Q: The target is a GCN5-related N-acetyltransferase from Methanofollis.

Target sequence: MATVIRPYRDDDFETVMAIERGEDGSDYQSAVFVRQAGVLFPQTFFVLEHEGTAAGFTVGGGVQGDGGRAWVLRLKVRADLRGRGFGRLLLSCLLDALHDRGVAEVLLSVSPQNLPAVRLYESSGFGVAVKEEGYFGEGEDRLLMRLPPG

Starting minibinder sequence: MTLKEEIMRELRQAKSEEEVVNTFKRKAGAIEQDWLDFGKRIKVTVTSKDSILQIKINTAEGEEYFFHFDLKDPKLIKNVDEFLTGLFAAR

Predicted structure:
Amino acid sequence: MATVIRPYRDDDFETVMAIERGEDGSDYQSAVFVRQAGVLFPQTFFVLEHEGTAAGFTVGGGVQGDGGRAWVLRLKVRADLRGRGFGRLLLSCLLDALHDRGVAEVLLSVSPQNLPAVRLYESSGFGVAVKEEGYFGEGEDRLLMRLPPG
Amino acid sequence: MTLKEEIMRELRQAKSEEEVVNTFKRKAGAIEQDWLDFGKRIKVTVTSKDSILQIKINTAEGEEYFFHFDLKDPKLIKNVDEFLTGLFAAR
């Protein structure tokens, strides 16, 4: 079955917002992020379609004033569709799109406890640059990971 | 014979994953020209890795579309037929 990774469109809002929110997230905060990402990052906001429905999405954002650097802001796959390689496809396509735009170095943050994501990033060439205790507040430690210029 | 029919004929005769990938690599320029004949500029990039064929379409507006086909899928020919139908209809 063919899998398509394509730009986010406004009519994806409800589906992508639900993926962003997940089981435990805030409807409001999820909607805010998805709406703003659609405005700010239209060329690096991708949706993965599988069997005609959105299965995941990713958002990349360039560092203002530094055209060689970008951040992976989101990489999410529907919970019931994880483990099928969709996260890897989304990441690969986002990195390709960022490199096409002159980005040489890519960064991200990830919970050290999210072992599947850490493994995905390591196998994609990211290395841990630093571990930040409480990067997003108490109890929210993060690995800052970096994909060096290739 | 249309470009789609020409591509499909060659794909049906392909005897390996490599031949499928190479057919698209050879035809990428013809697909680009066919779109240009309708006044629209695209770039077609064909790659493969781990038995997955990727066809990437870049539009003049800066959009990127990535189509992935499992080269081991028994429905490969049907899936590519559907993709090409949509691609040529979109111009």

A: All structures and outcomes here are computed predictions, and none has been confirmed by experiment.

Q: What does F66I+F69Y do to the starting binder?

A: Binder Phe66, on strand 3, pairs its backbone with target Ile5 and rests against Ile5, Phe46, Cys93 and Asp96. Binder Phe69 touches target Ala2. Predicted affinity is far lower. Tyr69 still meets Ala2, but Ile66 keeps only the backbone pairing and the Cys93 contact, and binder Lys56 loses its salt bridges. Losing the ring at 66 is a plausible cause, though this pair doesn't isolate it.

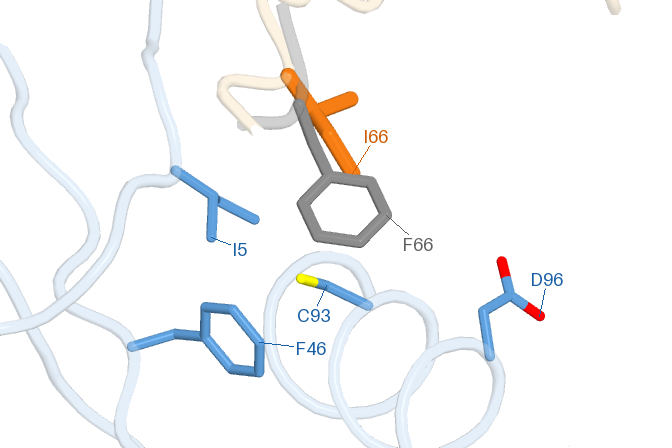
F66I with target Ile5, Phe46, Cys93 and Asp96, showing the old side chain in gray, the new in orange and target residues in blue. In every panel, a dashed line is a polar contact in that particular model; the description keeps to bonds found in a majority of the models.

Q: What about G62Q+H68W?

A: Binder Gly62 hydrogen-bonds through its backbone to target Arg101. Binder His68 bonds to the backbone of target Thr3 and lies against Ile5 and Leu89. This candidate is predicted to bind far worse than the start, even though Gln62 adds a hydrogen bond to target Gln43 and Trp68 spreads onto target Val4 and Cys93. The contacts don't explain the drop, although tryptophan may be too bulky.

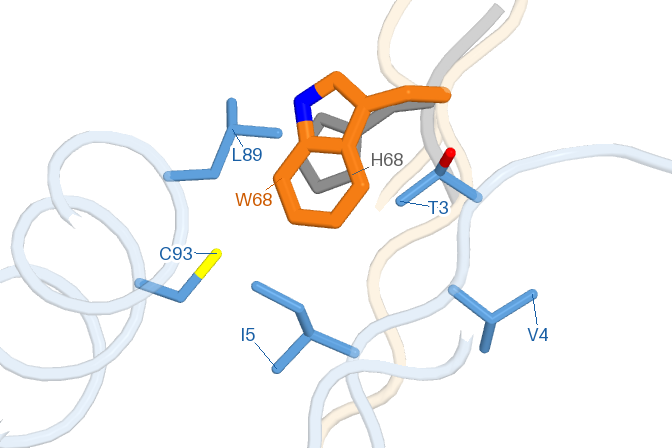
H68W beside target Thr3, Val4, Ile5, Leu89 and Cys93.

Q: And H68Q alone?

A: Replacing that same histidine, next to target Thr3, Ile5 and Leu89, lowers predicted affinity. Gln68 keeps the backbone pairing and touches Thr3 and Leu89, but loses the side-chain hydrogen bond and the Ile5 contact. A flexible polar amide probably covers this nonpolar patch less well.

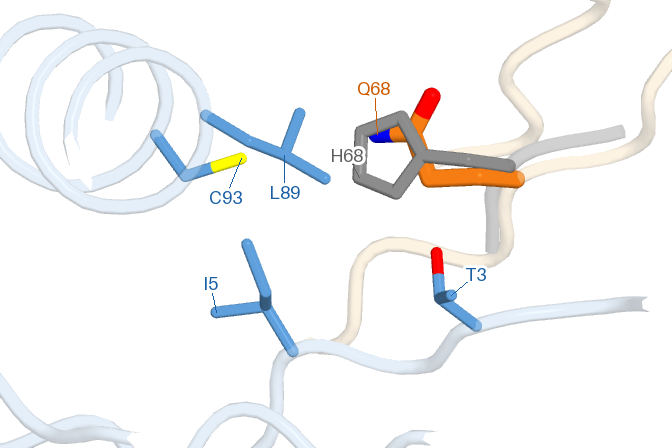
H68Q with target Thr3, Ile5, Leu89 and Cys93.

Q: How does F66N fare?

A: It removes the binder's ring from among target Ile5, Phe46, Cys93 and Asp96, and predicted affinity is far lower than at the start. No reliable bound arrangement emerges, so new contacts can't be described. Asparagine is presumably too small and polar for this largely hydrophobic spot.

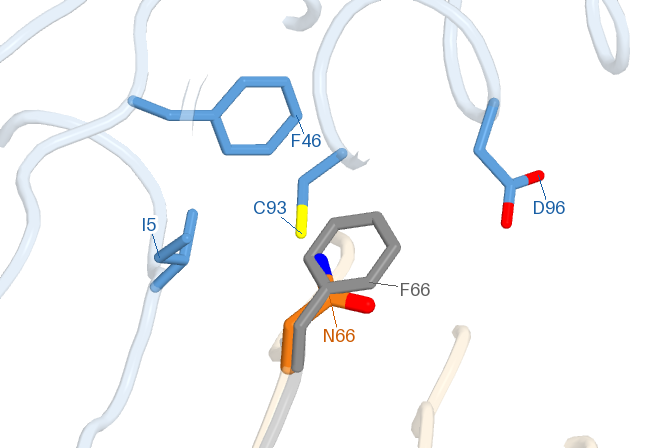
F66N overlaid on the starting design's pose, with target Ile5, Phe46, Cys93 and Asp96.

Q: What happens with E63K+F69K?

A: Binder Glu63 leans on target Pro7, and binder Phe69 on target Ala2. With both lysines, the design is predicted to bind far worse. Its placement on the target is uncertain. Either the added positive charge or the lost aromatic ring could be responsible.

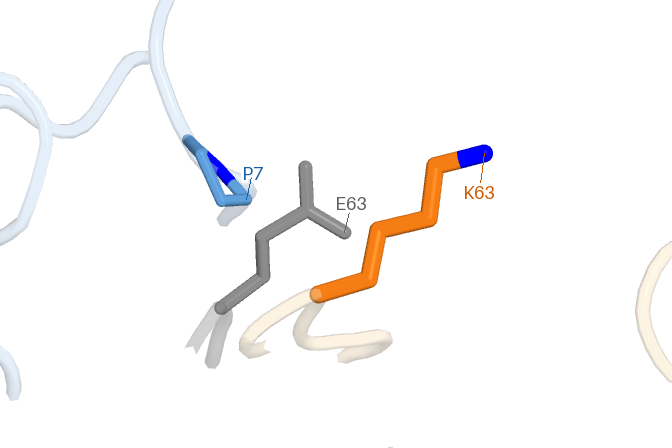
E63K near target Pro7.

Q: What does Q54A do?

A: Binder Gln54, on strand 2, only grazes target Cys93 and Asp96. Predicted affinity is lower, so the starting design remains the current lead. Ala54 makes no lasting target contact, and binder His68 loses its Ile5 contact and its side-chain bond to Thr3 on the target. A longer side chain at 54 may help support the neighboring strand's contacts.

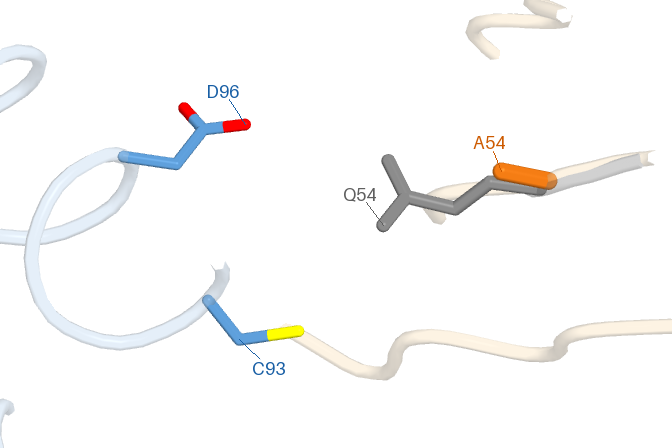
Q54A with target Cys93 and Asp96.

Q: And Y65L?

A: Binder Tyr65 lies across target Arg6 and Pro7. The candidate is predicted to bind far worse. Leu65 reaches only Arg6, and binder Glu64 slips off target Phe46. A broad aromatic face suits packing against proline, and here it may also steady this end of the strand.

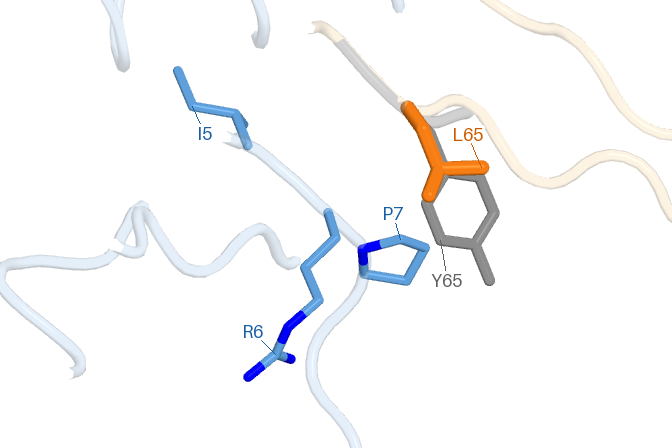
Y65L alongside target Ile5, Arg6 and Pro7.

Q: What does Q54R do?

A: It replaces the binder glutamine that skims target Cys93 and Asp96. Predicted affinity is higher, and this candidate becomes the current lead. Arg54 forms a salt bridge with Asp96, while binder His68 gains packing against target Thr3. Arginine's reach and positive charge likely suit the acidic face of this target helix, turning a marginal contact into a useful one.

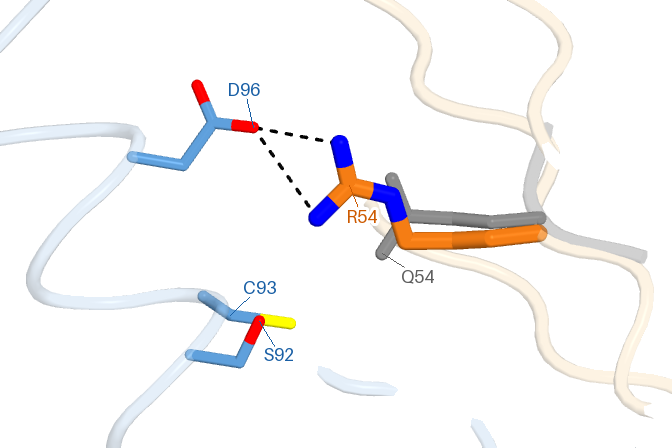
Q54R with target Ser92, Cys93 and Asp96.

Q: How about adding T2S?

A: Binder Thr2 sits in a loop with no consistent target contact. Predicted affinity is about the same, and the mutation is not kept. Ser2 doesn't engage the target either, which probably explains the indifference.

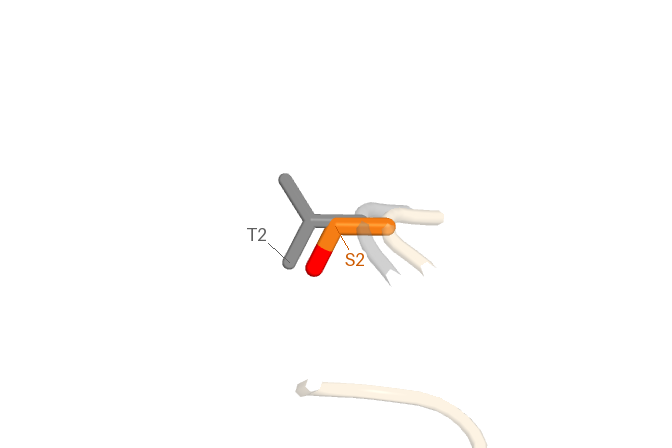
T2S, with no target residue near enough to draw.

Q: What comes of K56R+E82G?

A: Binder Lys56, on strand 2, rests on target Asp96 and forms salt bridges with Asp96 and Asp100. Binder Glu82, in helix 3, just brushes target Met1. The pair is predicted to bind worse than the current lead. Arg56 still touches Asp96 but bridges only to Asp100, Gly82 has no stable contact, and binder Phe66 and His68 lose some packing. Lysine may fit between the aspartates better, or glycine may loosen the helix; the effects can't be separated.

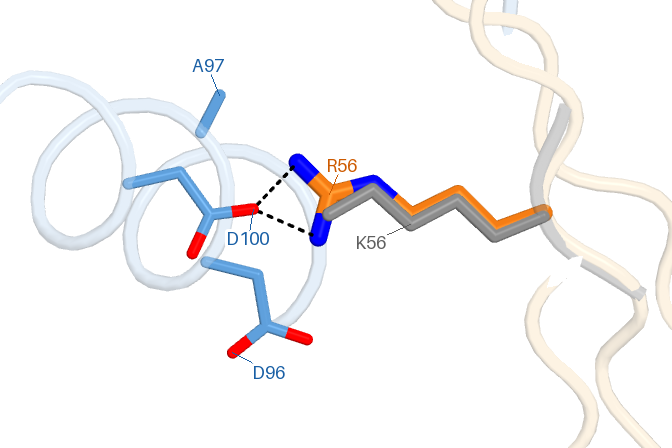
K56R beside target Asp96, Ala97 and Asp100.

Q: What about E64I+H68L?

A: Binder Glu64 touches target Phe46 and Ala97 and forms a salt bridge with Arg101, but lies near the similarly charged Asp100. Binder His68 covers target Thr3, Ile5 and Leu89. This candidate is predicted to bind better, so both mutations join Q54R in the current lead.

Ile64 and Leu68 preserve the packing, and the backbone pairing with Thr3 holds. The links to Arg101 and histidine's side-chain bond disappear, while binder Arg54 and Asn58 gain hydrogen bonds to target Ser92 and Asp100, respectively. Relieving charge repulsion and matching nonpolar surfaces may both help, but neither mutation can be credited alone.

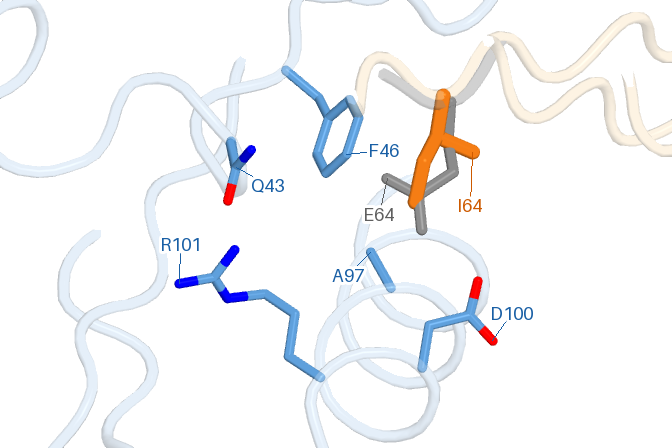
E64I with target Gln43, Phe46, Ala97, Asp100 and Arg101.

Q: How does F66L compare?

A: Binder Phe66 still spans target Ile5, Phe46, Cys93 and Asp96. With leucine, predicted affinity is far lower than the current lead's. Leu66 retains only its pairing and packing with Ile5, and binder Arg54 loses its bonds to target Ser92 and Asp96. Together with the isoleucine and asparagine variants, this suggests the site needs the ring's size and shape as well as its hydrophobicity.

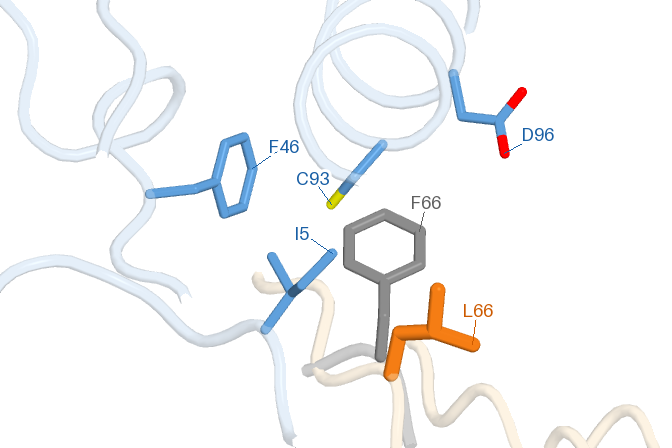
F66L among target Ile5, Phe46, Cys93 and Asp96.

Q: And G62D+L68I?

A: Binder Gly62 now has only a glancing contact with target Gln43, while binder Leu68 meets target Thr3, Ile5 and Leu89. Predicted affinity is essentially unchanged, and the current lead stands. Asp62 remains peripheral. Ile68 keeps the backbone pairing but loses Ile5, and binder Arg54 loses its bond to target Ser92. These losses seem to be either minor or offset.

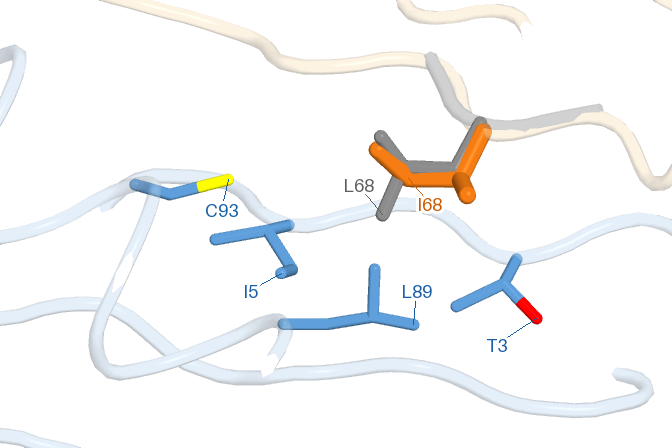
L68I with target Thr3, Ile5, Leu89 and Cys93.

Q: What is the effect of I64W?

A: Binder Ile64 sits against target Phe46 and Ala97. The tryptophan version is predicted to bind far worse. Trp64 keeps only Phe46, binder Asn58 loses its bond to target Asp100, and binder Lys56 and Phe66 stop packing against target Asp96. The large ring probably wedges the binder away from the target helix.

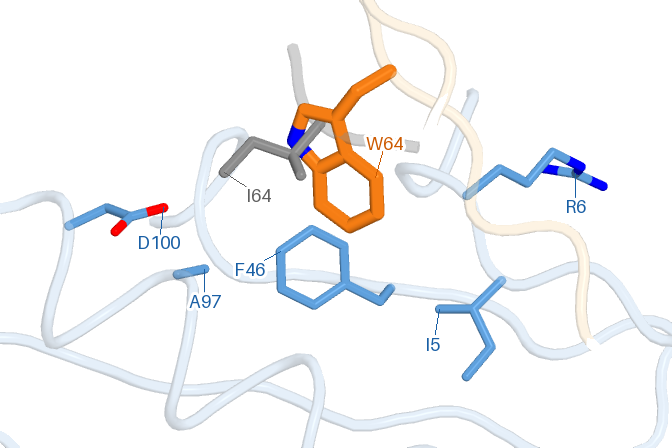
I64W near target Ile5, Arg6, Phe46, Ala97 and Asp100.

Q: How does L68F fare?

A: Binder Leu68 contacts target Thr3, Ile5 and Leu89. This candidate is predicted to bind about as well as the current lead and is not carried forward. Phe68 keeps those contacts and adds target Cys93, while binder Arg54 loses target Ser92 and binder Asn79 loses target Met1. The gain and losses may roughly cancel.

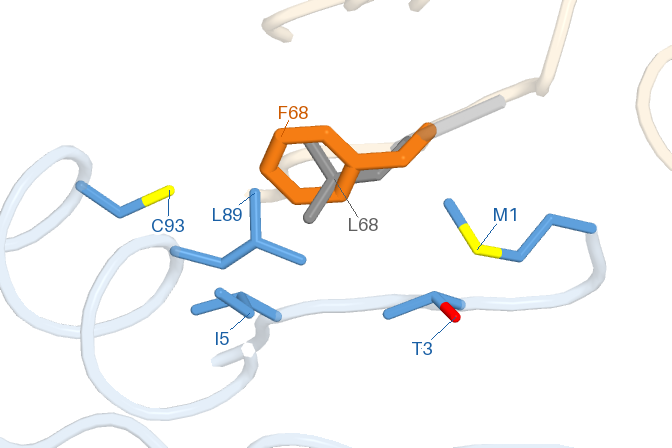
L68F with target Met1, Thr3, Ile5, Leu89 and Cys93.

Q: Which design is best overall?

A: The one carrying Q54R+E64I+H68L, whose predicted affinity is far higher than the start's and whose interface is modelled with confidence.

Final sequence: MTLKEEIMRELRQAKSEEEVVNTFKRKAGAIEQDWLDFGKRIKVTVTSKDSILRIKINTAEGEIYFFLFDLKDPKLIKNVDEFLTGLFAAR

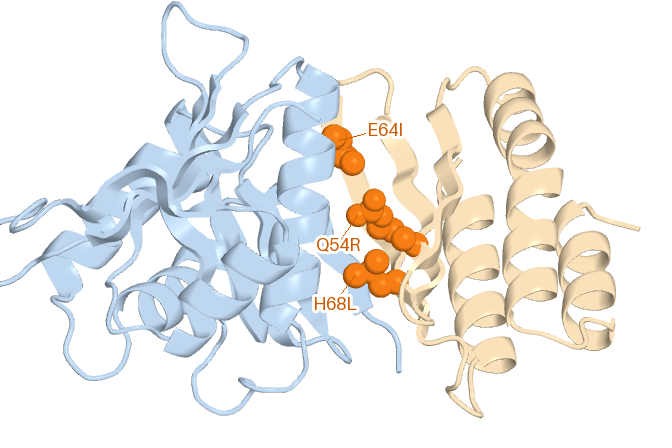
The final complex, with the target pale blue, the binder pale orange and side chains that differ from the start as orange spheres.

Q: What does this target want from a binder?

A: The predictions favor a strand whose backbone pairs with target Thr3 and Ile5 through binder positions 68 and 66. Along it, they favor aromatic rings at Phe66, against target Ile5, Phe46 and Cys93, and at Tyr65, over target Arg6 and Pro7. Medium-sized nonpolar side chains at binder positions 64 and 68 do well together. Position 68 also tolerates phenylalanine, and isoleucine at least alongside G62D. On the neighboring strand, the preference is for positive charge, with binder Arg54 and Lys56 facing the acidic patch of target Asp96 and Asp100.

The predictions disfavor trading the rings at binder positions 65 and 66 for smaller side chains, as well as tryptophan at 64, glutamine at 68 and alanine at 54. G62Q+H68W, E63K+F69K and K56R+E82G are also disfavored, though only as pairs.